Q: The target is a sulfurtransferase: MPSKTPLPSENAADPNYKAAPPLDKEGYLKNLSDWSPEAATWIAEKEGITLTDAHWEVIQLLRAFYNAFDHAPNNRVLVKYCAQNLGAERVSSAWLMQLFGGSPAKTAAKLAGLPRPTHCL

The starting binder is a nanobody, numbered sequentially along its chain: QLQLVESGGGLVQPGGSLRLSCEASGFIDGIEEIGWYRQAPGKQRELVAFIEIDGNTGYADSVKGRFTISRDNAKNTVYLQMNSLRPEDTAIYYCAALVDRRGTIRQYWGKGTPVTVSS

This is the structural model for those sequences.
Amino acid sequence: MPSKTPLPSENAADPNYKAAPPLDKEGYLKNLSDWSPEAATWIAEKEGITLTDAHWEVIQLLRAFYNAFDHAPNNRVLVKYCAQNLGAERVSSAWLMQLFGGSPAKTAAKLAGLPRPTHCL
Amino acid sequence: QLQLVESGGGLVQPGGSLRLSCEASGFIDGIEEIGWYRQAPGKQRELVAFIEIDGNTGYADSVKGRFTISRDNAKNTVYLQMNSLRPEDTAIYYCAALVDRRGTIRQYWGKGTPVTVSS
């Protein structure tokens, strides 16, 4: 039973403590409904990413993509979907790698609170 | 126009198997992936499985190990092999394609094929 248990904060008495969101061992949010901008920021800090307006635009698009298609996009589809919605002059594979590193679809899905891109071998 | 036609649905006993087919015809250029969705009466549509143009696949947790998606490029057909069927697999099964049309991602749907797993 893959039920989601709310994270207990072991440091709840410390007003400056930020509790980790409930992540699986690969860094994906265990319960998609627990996503928030704060959770995205926490994950970004762990990944060494400072979120800019461009990051947030892509994150919002990934969440919209998931709502429309019920899965996270791969890199090919992500580039095309972002170009469609943000403008082809802004968006390239290189631009997404600049924002999210060498695995843009994987990293952006983590930040957007989406399940890992599914592979079944 | 891209057209998707599903076939292979029917009535089957629990524990049985069916193979669904989704044949793509017409303007088939630009397909990035083909997936199977299902919708039971009174329920939301859900993704069952998909196969990308490069052959990578994905499955819903509820069907992993029981369902297998595959493709025959010579026939422009995607299959969903459904084994160990359960009453909760009863639904209308839809084929859908994500397609790149001159830089725009679009989705096309088949009309659906009903699957009933008798209780």

A: All structures and outcomes here are computed predictions, with nothing measured in a lab.

Q: Does I105V make the binder less effective at binding the target?

A: Yes, far less effective in the prediction. In the starting design, our first template, I105 of the CDR3 loop rests against target K80 and makes a backbone hydrogen bond to target Q84. With valine, no reliable binding position emerges, which suggests that the shorter side chain covers too little of this helix.

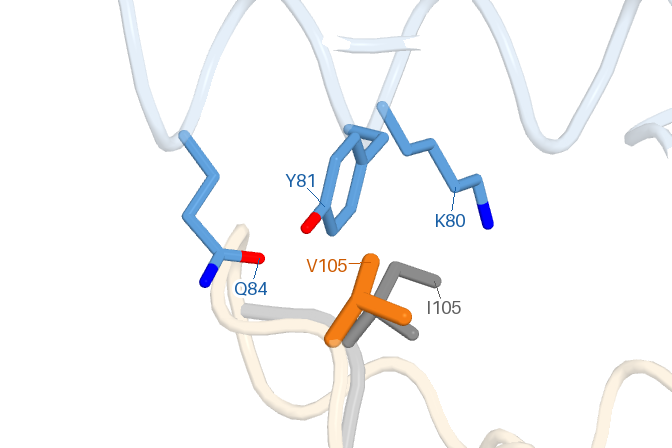
I105V is shown with the old side chain in gray, the new one in orange, and target K80, Y81 and Q84 in blue. The close-ups each come from a single predicted structure, whose polar contacts are dashed; the text counts only contacts that most of the models share.

Q: True or false: compared with the template, T104I changes binding very little.

A: True, as modelled. Threonine and isoleucine alike only graze target Q84 from this CDR3 position, so the added hydrophobic surface probably has little to bury itself against. T104 stays.

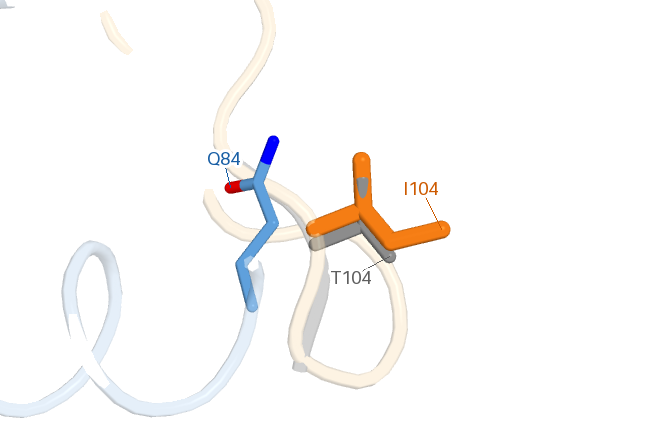
T104I is shown beside target Q84.

Q: Explain what D100W does to binding.

A: It enhances predicted binding, and this mutant becomes the template. D100 in CDR3 lies against target K80 and forms a salt bridge with it. Tryptophan gives up the charge pair but keeps the packing, while binder I105 gains contact with target Y81. A broad ring can cover the hydrocarbon stem of a lysine, which may help repay the lost bridge.

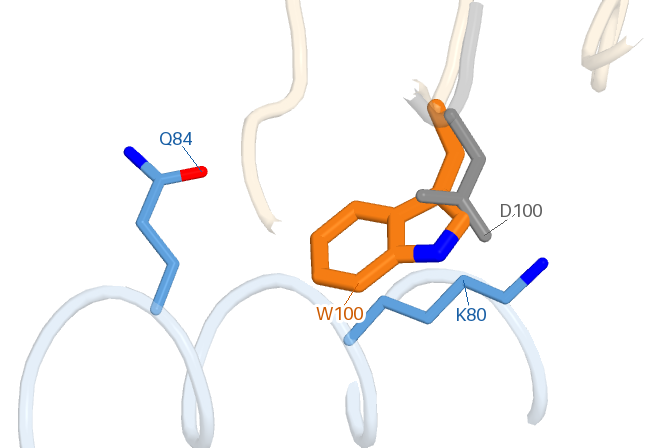
D100W is shown with target K80 and Q84.

Q: Is the W100R mutant predicted to be the better binder?

A: No, far worse. The ring lying on target K80 is gone, and the complex becomes uncertain. Arginine brings a positive charge next to that lysine, so repulsion may add to the loss.

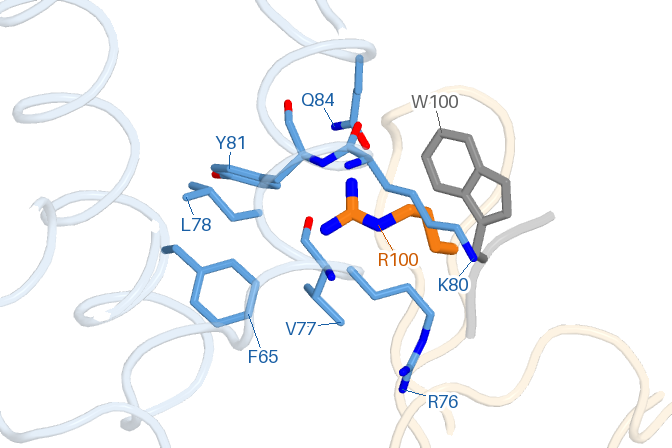
W100R is overlaid on the template's pose, near target residues including R76, V77, K80 and Y81.

Q: What does T57H do to the binder's affinity?

A: It sharply lowers the expected affinity. T57 in CDR2 only brushes target loop residues T118 and H119, yet the mutant has no dependable placement. The ring may be too bulky here, though such light contacts do not establish a cause.

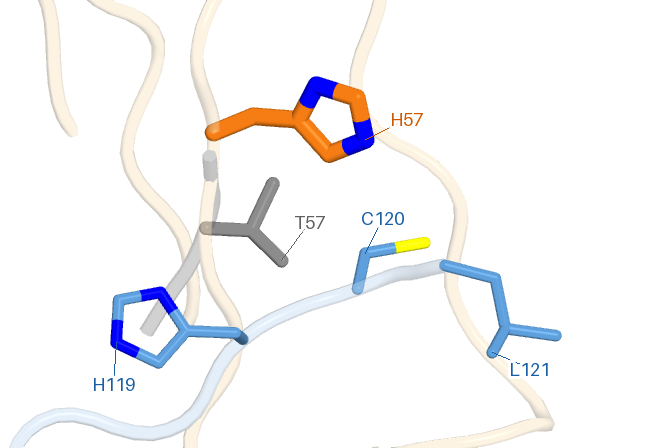
T57H is shown with target H119, C120 and L121.

Q: Would the E52L mutant bind better or worse than the template?

A: Much worse, by prediction. E52 in CDR2 sits against target N74 and hydrogen-bonds to it. Leucine's side chain cannot make that bond, a plausible reason why no convincing complex appears.

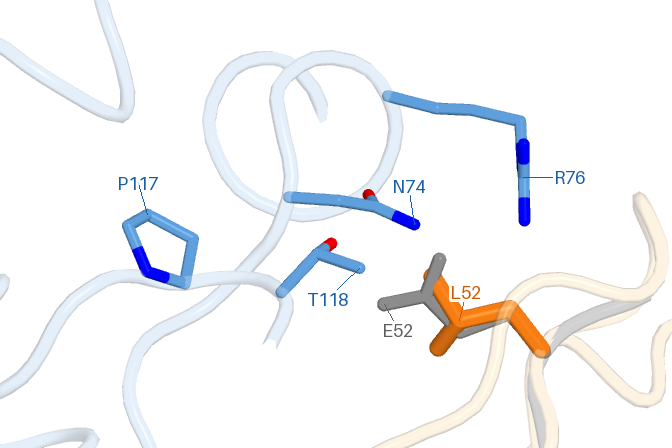
E52L is overlaid on the template's pose, with target N74, R76, P117 and T118.

Q: Does I53E make the binder less effective?

A: Yes, predicted binding is weaker. I53 in CDR2 hardly reaches target R76, whereas glutamate packs against it and adds a salt bridge. These contacts do not explain the decline, and they show that a new charge pair need not improve a design.

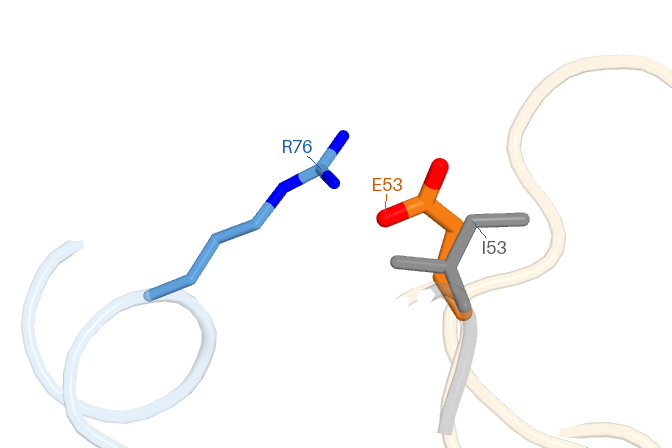
I53E is shown beside target R76.

Q: True or false: E33I makes little difference to binding.

A: False; modelled binding deteriorates severely. E33 in CDR1 hydrogen-bonds to target H71, and with isoleucine the binder cannot be placed reliably. As at binder position 52, a polar partner seems to be needed.

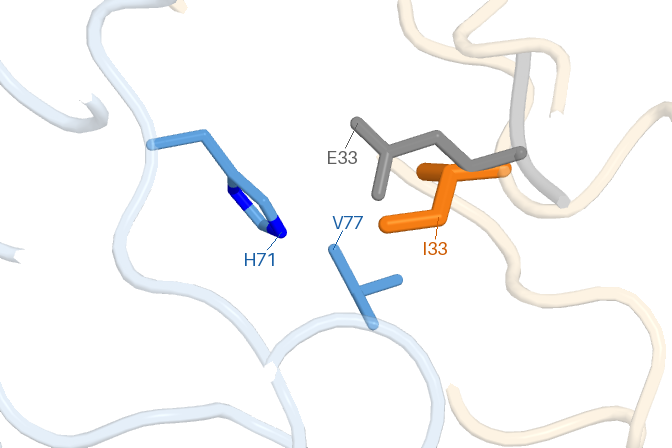
E33I is shown with target H71 and V77.

Q: Explain how I53M affects binding.

A: It impairs computed binding. Methionine only skims target R76, as isoleucine does, so the contacts offer no explanation. Since glutamate also fares worse, isoleucine's branched shape may help support CDR2.

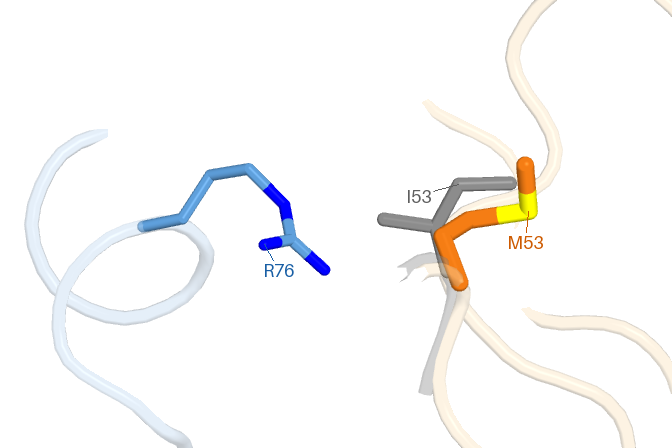
I53M is shown beside target R76.

Q: Is the N56L mutant predicted to bind better?

A: No, much worse. N56 in CDR2 has only a glancing contact with target T118, but leucine leaves the binding position unresolved. Asparagine can stabilize tight turns, so the cause might lie in the binder's own loop shape.

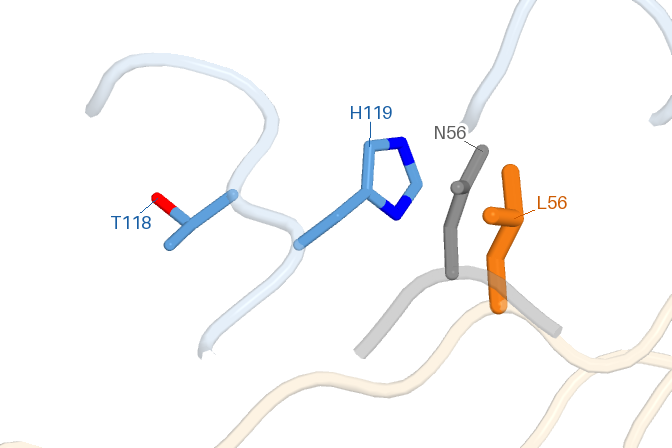
N56L is shown with target T118 and H119.

Q: What does W100E do to affinity?

A: It greatly lowers predicted affinity. Glutamate could in principle pair with target K80, but tryptophan's packing there is lost and no trustworthy complex results. The original aspartate does support a defined complex, so charge alone cannot account for this position.

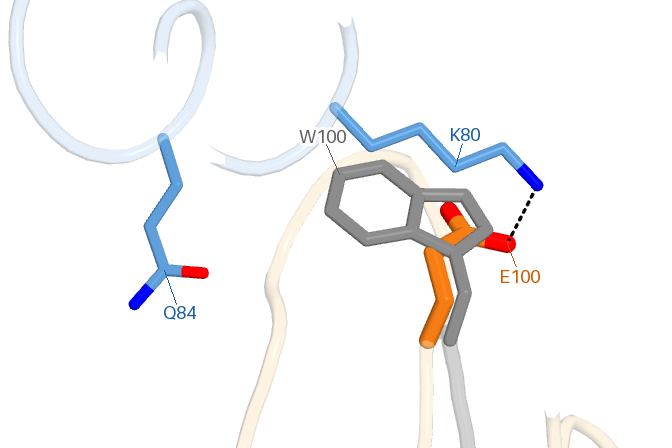
W100E is shown with target K80 and Q84.

Q: Would W100F bind better or worse than the template?

A: Worse, as modelled, though the drop is smaller than with arginine or glutamate. Phenylalanine still lies against target K80. Its smaller ring probably supplies only part of what tryptophan offers, and the template keeps W100.

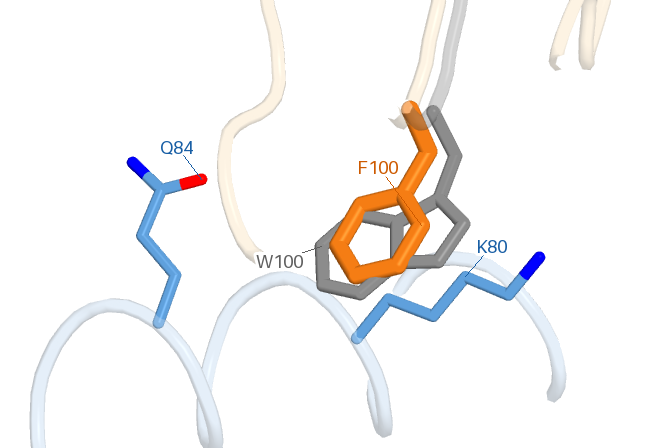
W100F is shown with target K80 and Q84.

Q: Does L98Y render the binder less effective?

A: Yes, far less so in the prediction. L98 in CDR3 nestles against target F65 and F69, and tyrosine yields no reliable arrangement. This hydrophobic patch may lack room for a larger ring tipped with a hydroxyl.

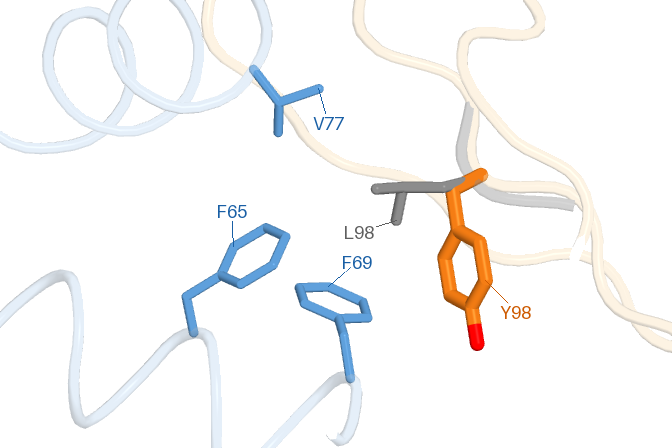
L98Y is overlaid on the template's pose, with target F65, F69 and V77.

Q: True or false: Y59G changes binding very little.

A: False; predicted binding improves, and Y59G joins D100W in the template. Y59 in CDR2 has no consistent contact with the target. Glycine lightly meets target H119 and L121, and binder I69 now packs against that same leucine. Removing the ring may let this target loop settle closer.

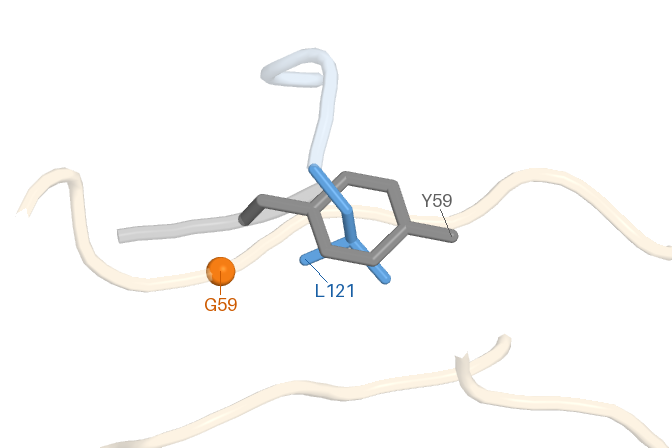
Y59G is shown beside target L121.

Q: Explain what L98D does to binding.

A: It badly impairs modelled binding. Leucine's contact with target F65 and F69 gives way to an uncertain complex. Burying a charge against phenylalanines is costly, and together with the tyrosine result this suggests a need for a moderately sized, nonpolar side chain.

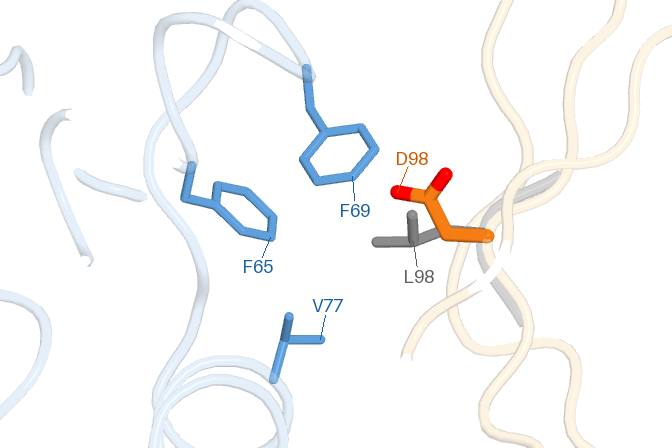
L98D is overlaid on the template's pose, with target F65, F69 and V77.

Q: Is the T57R mutant predicted to be the better binder?

A: No, worse. In this template, binder T57 brushes target T118, H119 and L121, while arginine keeps only the faint contact with T118. Histidine and arginine are both larger than threonine, so a compact residue may suit this spot.

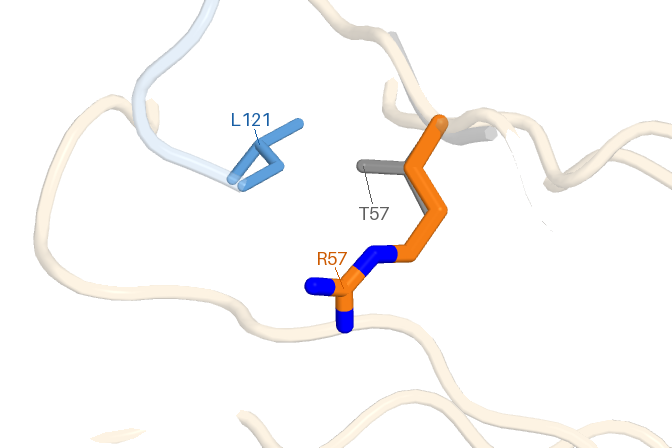
T57R is shown beside target L121.

Q: What does I105F do to affinity?

A: Nothing meaningful; expected affinity holds steady. Phenylalanine keeps the packing with target K80 and Y81 and the backbone bond to Q84, and also reaches target V77. Binder W100 gains contact with target Q84, but packing is lost between binder E32 and target K80, and between binder I69 and target L121. The gains and losses may cancel, and I105 stays.

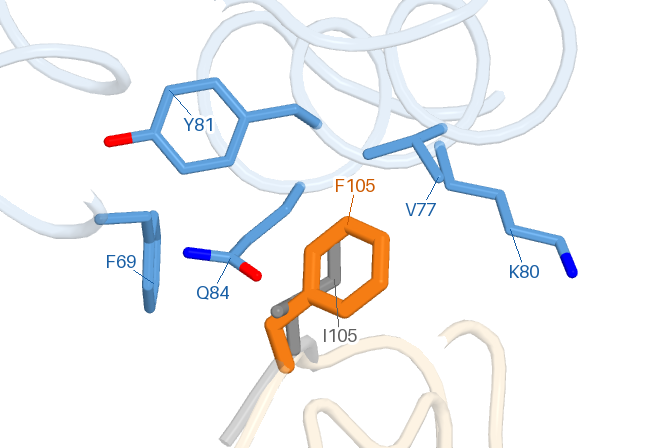
I105F is shown with target F69, V77, K80, Y81 and Q84.

Q: Would the G58N mutant bind better or worse than the template?

A: Better, by prediction, so the replacement is carried forward. G58 in CDR2 grazes target H119 and L121, and asparagine grazes T118 and L121. The firmer gains lie elsewhere: binder G59 makes a backbone hydrogen bond to target T118, and binder E33 and I53 pack against target H71 and R76, respectively. Asparagine may steady the backbone in a shape that seats these residues better.

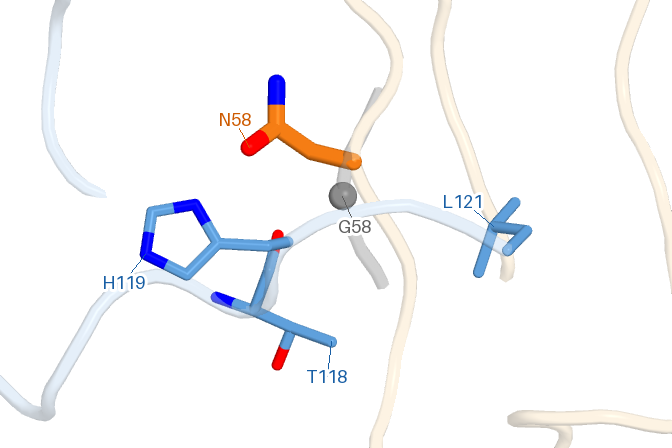
G58N is shown with target T118, H119 and L121.

Q: Does G103I make the binder less effective?

A: Yes, far less effective as computed. Either residue at this CDR3 position scarcely meets target Q84, but contacts shift elsewhere. Binder Y37 gains packing with target D70, and binder R45 forms a salt bridge to that aspartate and a hydrogen bond to the backbone of target A68. Meanwhile, binder L47 loses its backbone bond to target D70, and binder I53 its packing with target R76. Glycine may permit a loop shape that isoleucine disfavors, so that the replacement alters how the binder sits.

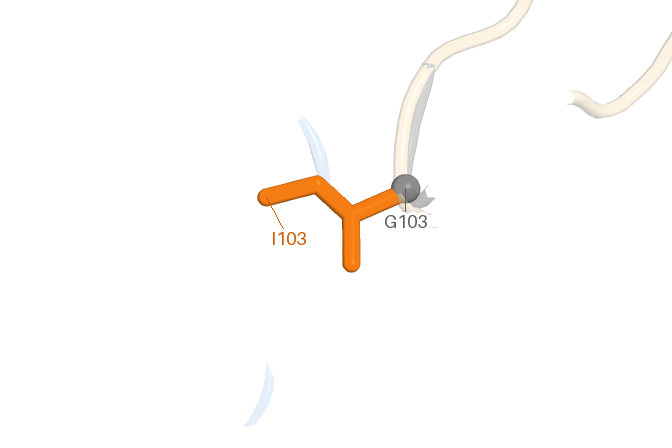
G103I is shown with no target residue near enough to be drawn.

Q: Which design is best overall?

A: The G58N/Y59G/D100W mutant, which has a confidently modelled interface and is predicted to bind far better than the start: QLQLVESGGGLVQPGGSLRLSCEASGFIDGIEEIGWYRQAPGKQRELVAFIEIDGNTNGADSVKGRFTISRDNAKNTVYLQMNSLRPEDTAIYYCAALVWRRGTIRQYWGKGTPVTVSS

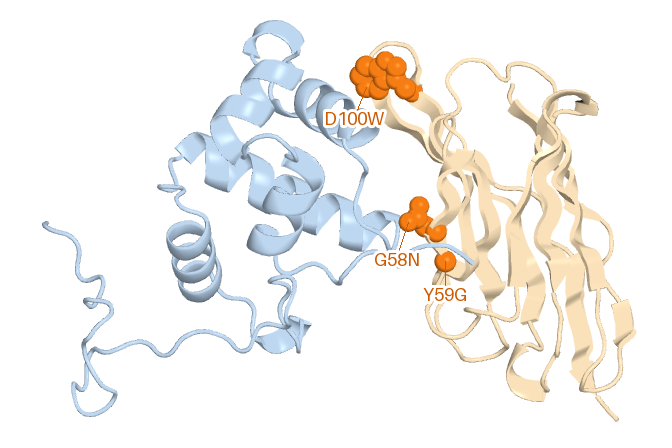
The whole final complex is shown with the target in pale blue, the binder in pale orange, and the G58N/Y59G/D100W replacements as orange spheres.

Q: What does this target want from a binder?

A: Along the target's helices, the predictions favor well-fitted hydrophobic side chains from CDR3. Binder L98 suits target F65 and F69, with binder Q107 also resting on F69. Tryptophan is the best residue tried at 100, against target K80. Position 105, beside target Y81 and Q84, accepts isoleucine or phenylalanine but fares poorly with valine.

They also favor keeping polar partners, namely binder E33 for target H71 and binder E52 for target N74. Binder E32 forms salt bridges with target R76 and K80, and the binder's framework residues Y37, L47 and F50 hold the target stretch from F69 to H71, although no replacement tests these.

Near the target loop from T118 to L121, the predictions favor N56, T57, N58 and G59 in the binder. They disfavor larger residues at 57, hydrophobic replacements at 33, 52 or 56, a charge or a polar ring at 98, and long charged side chains at 100. They also favor keeping I53 and G103, where a light contact with the target does not make a replacement harmless.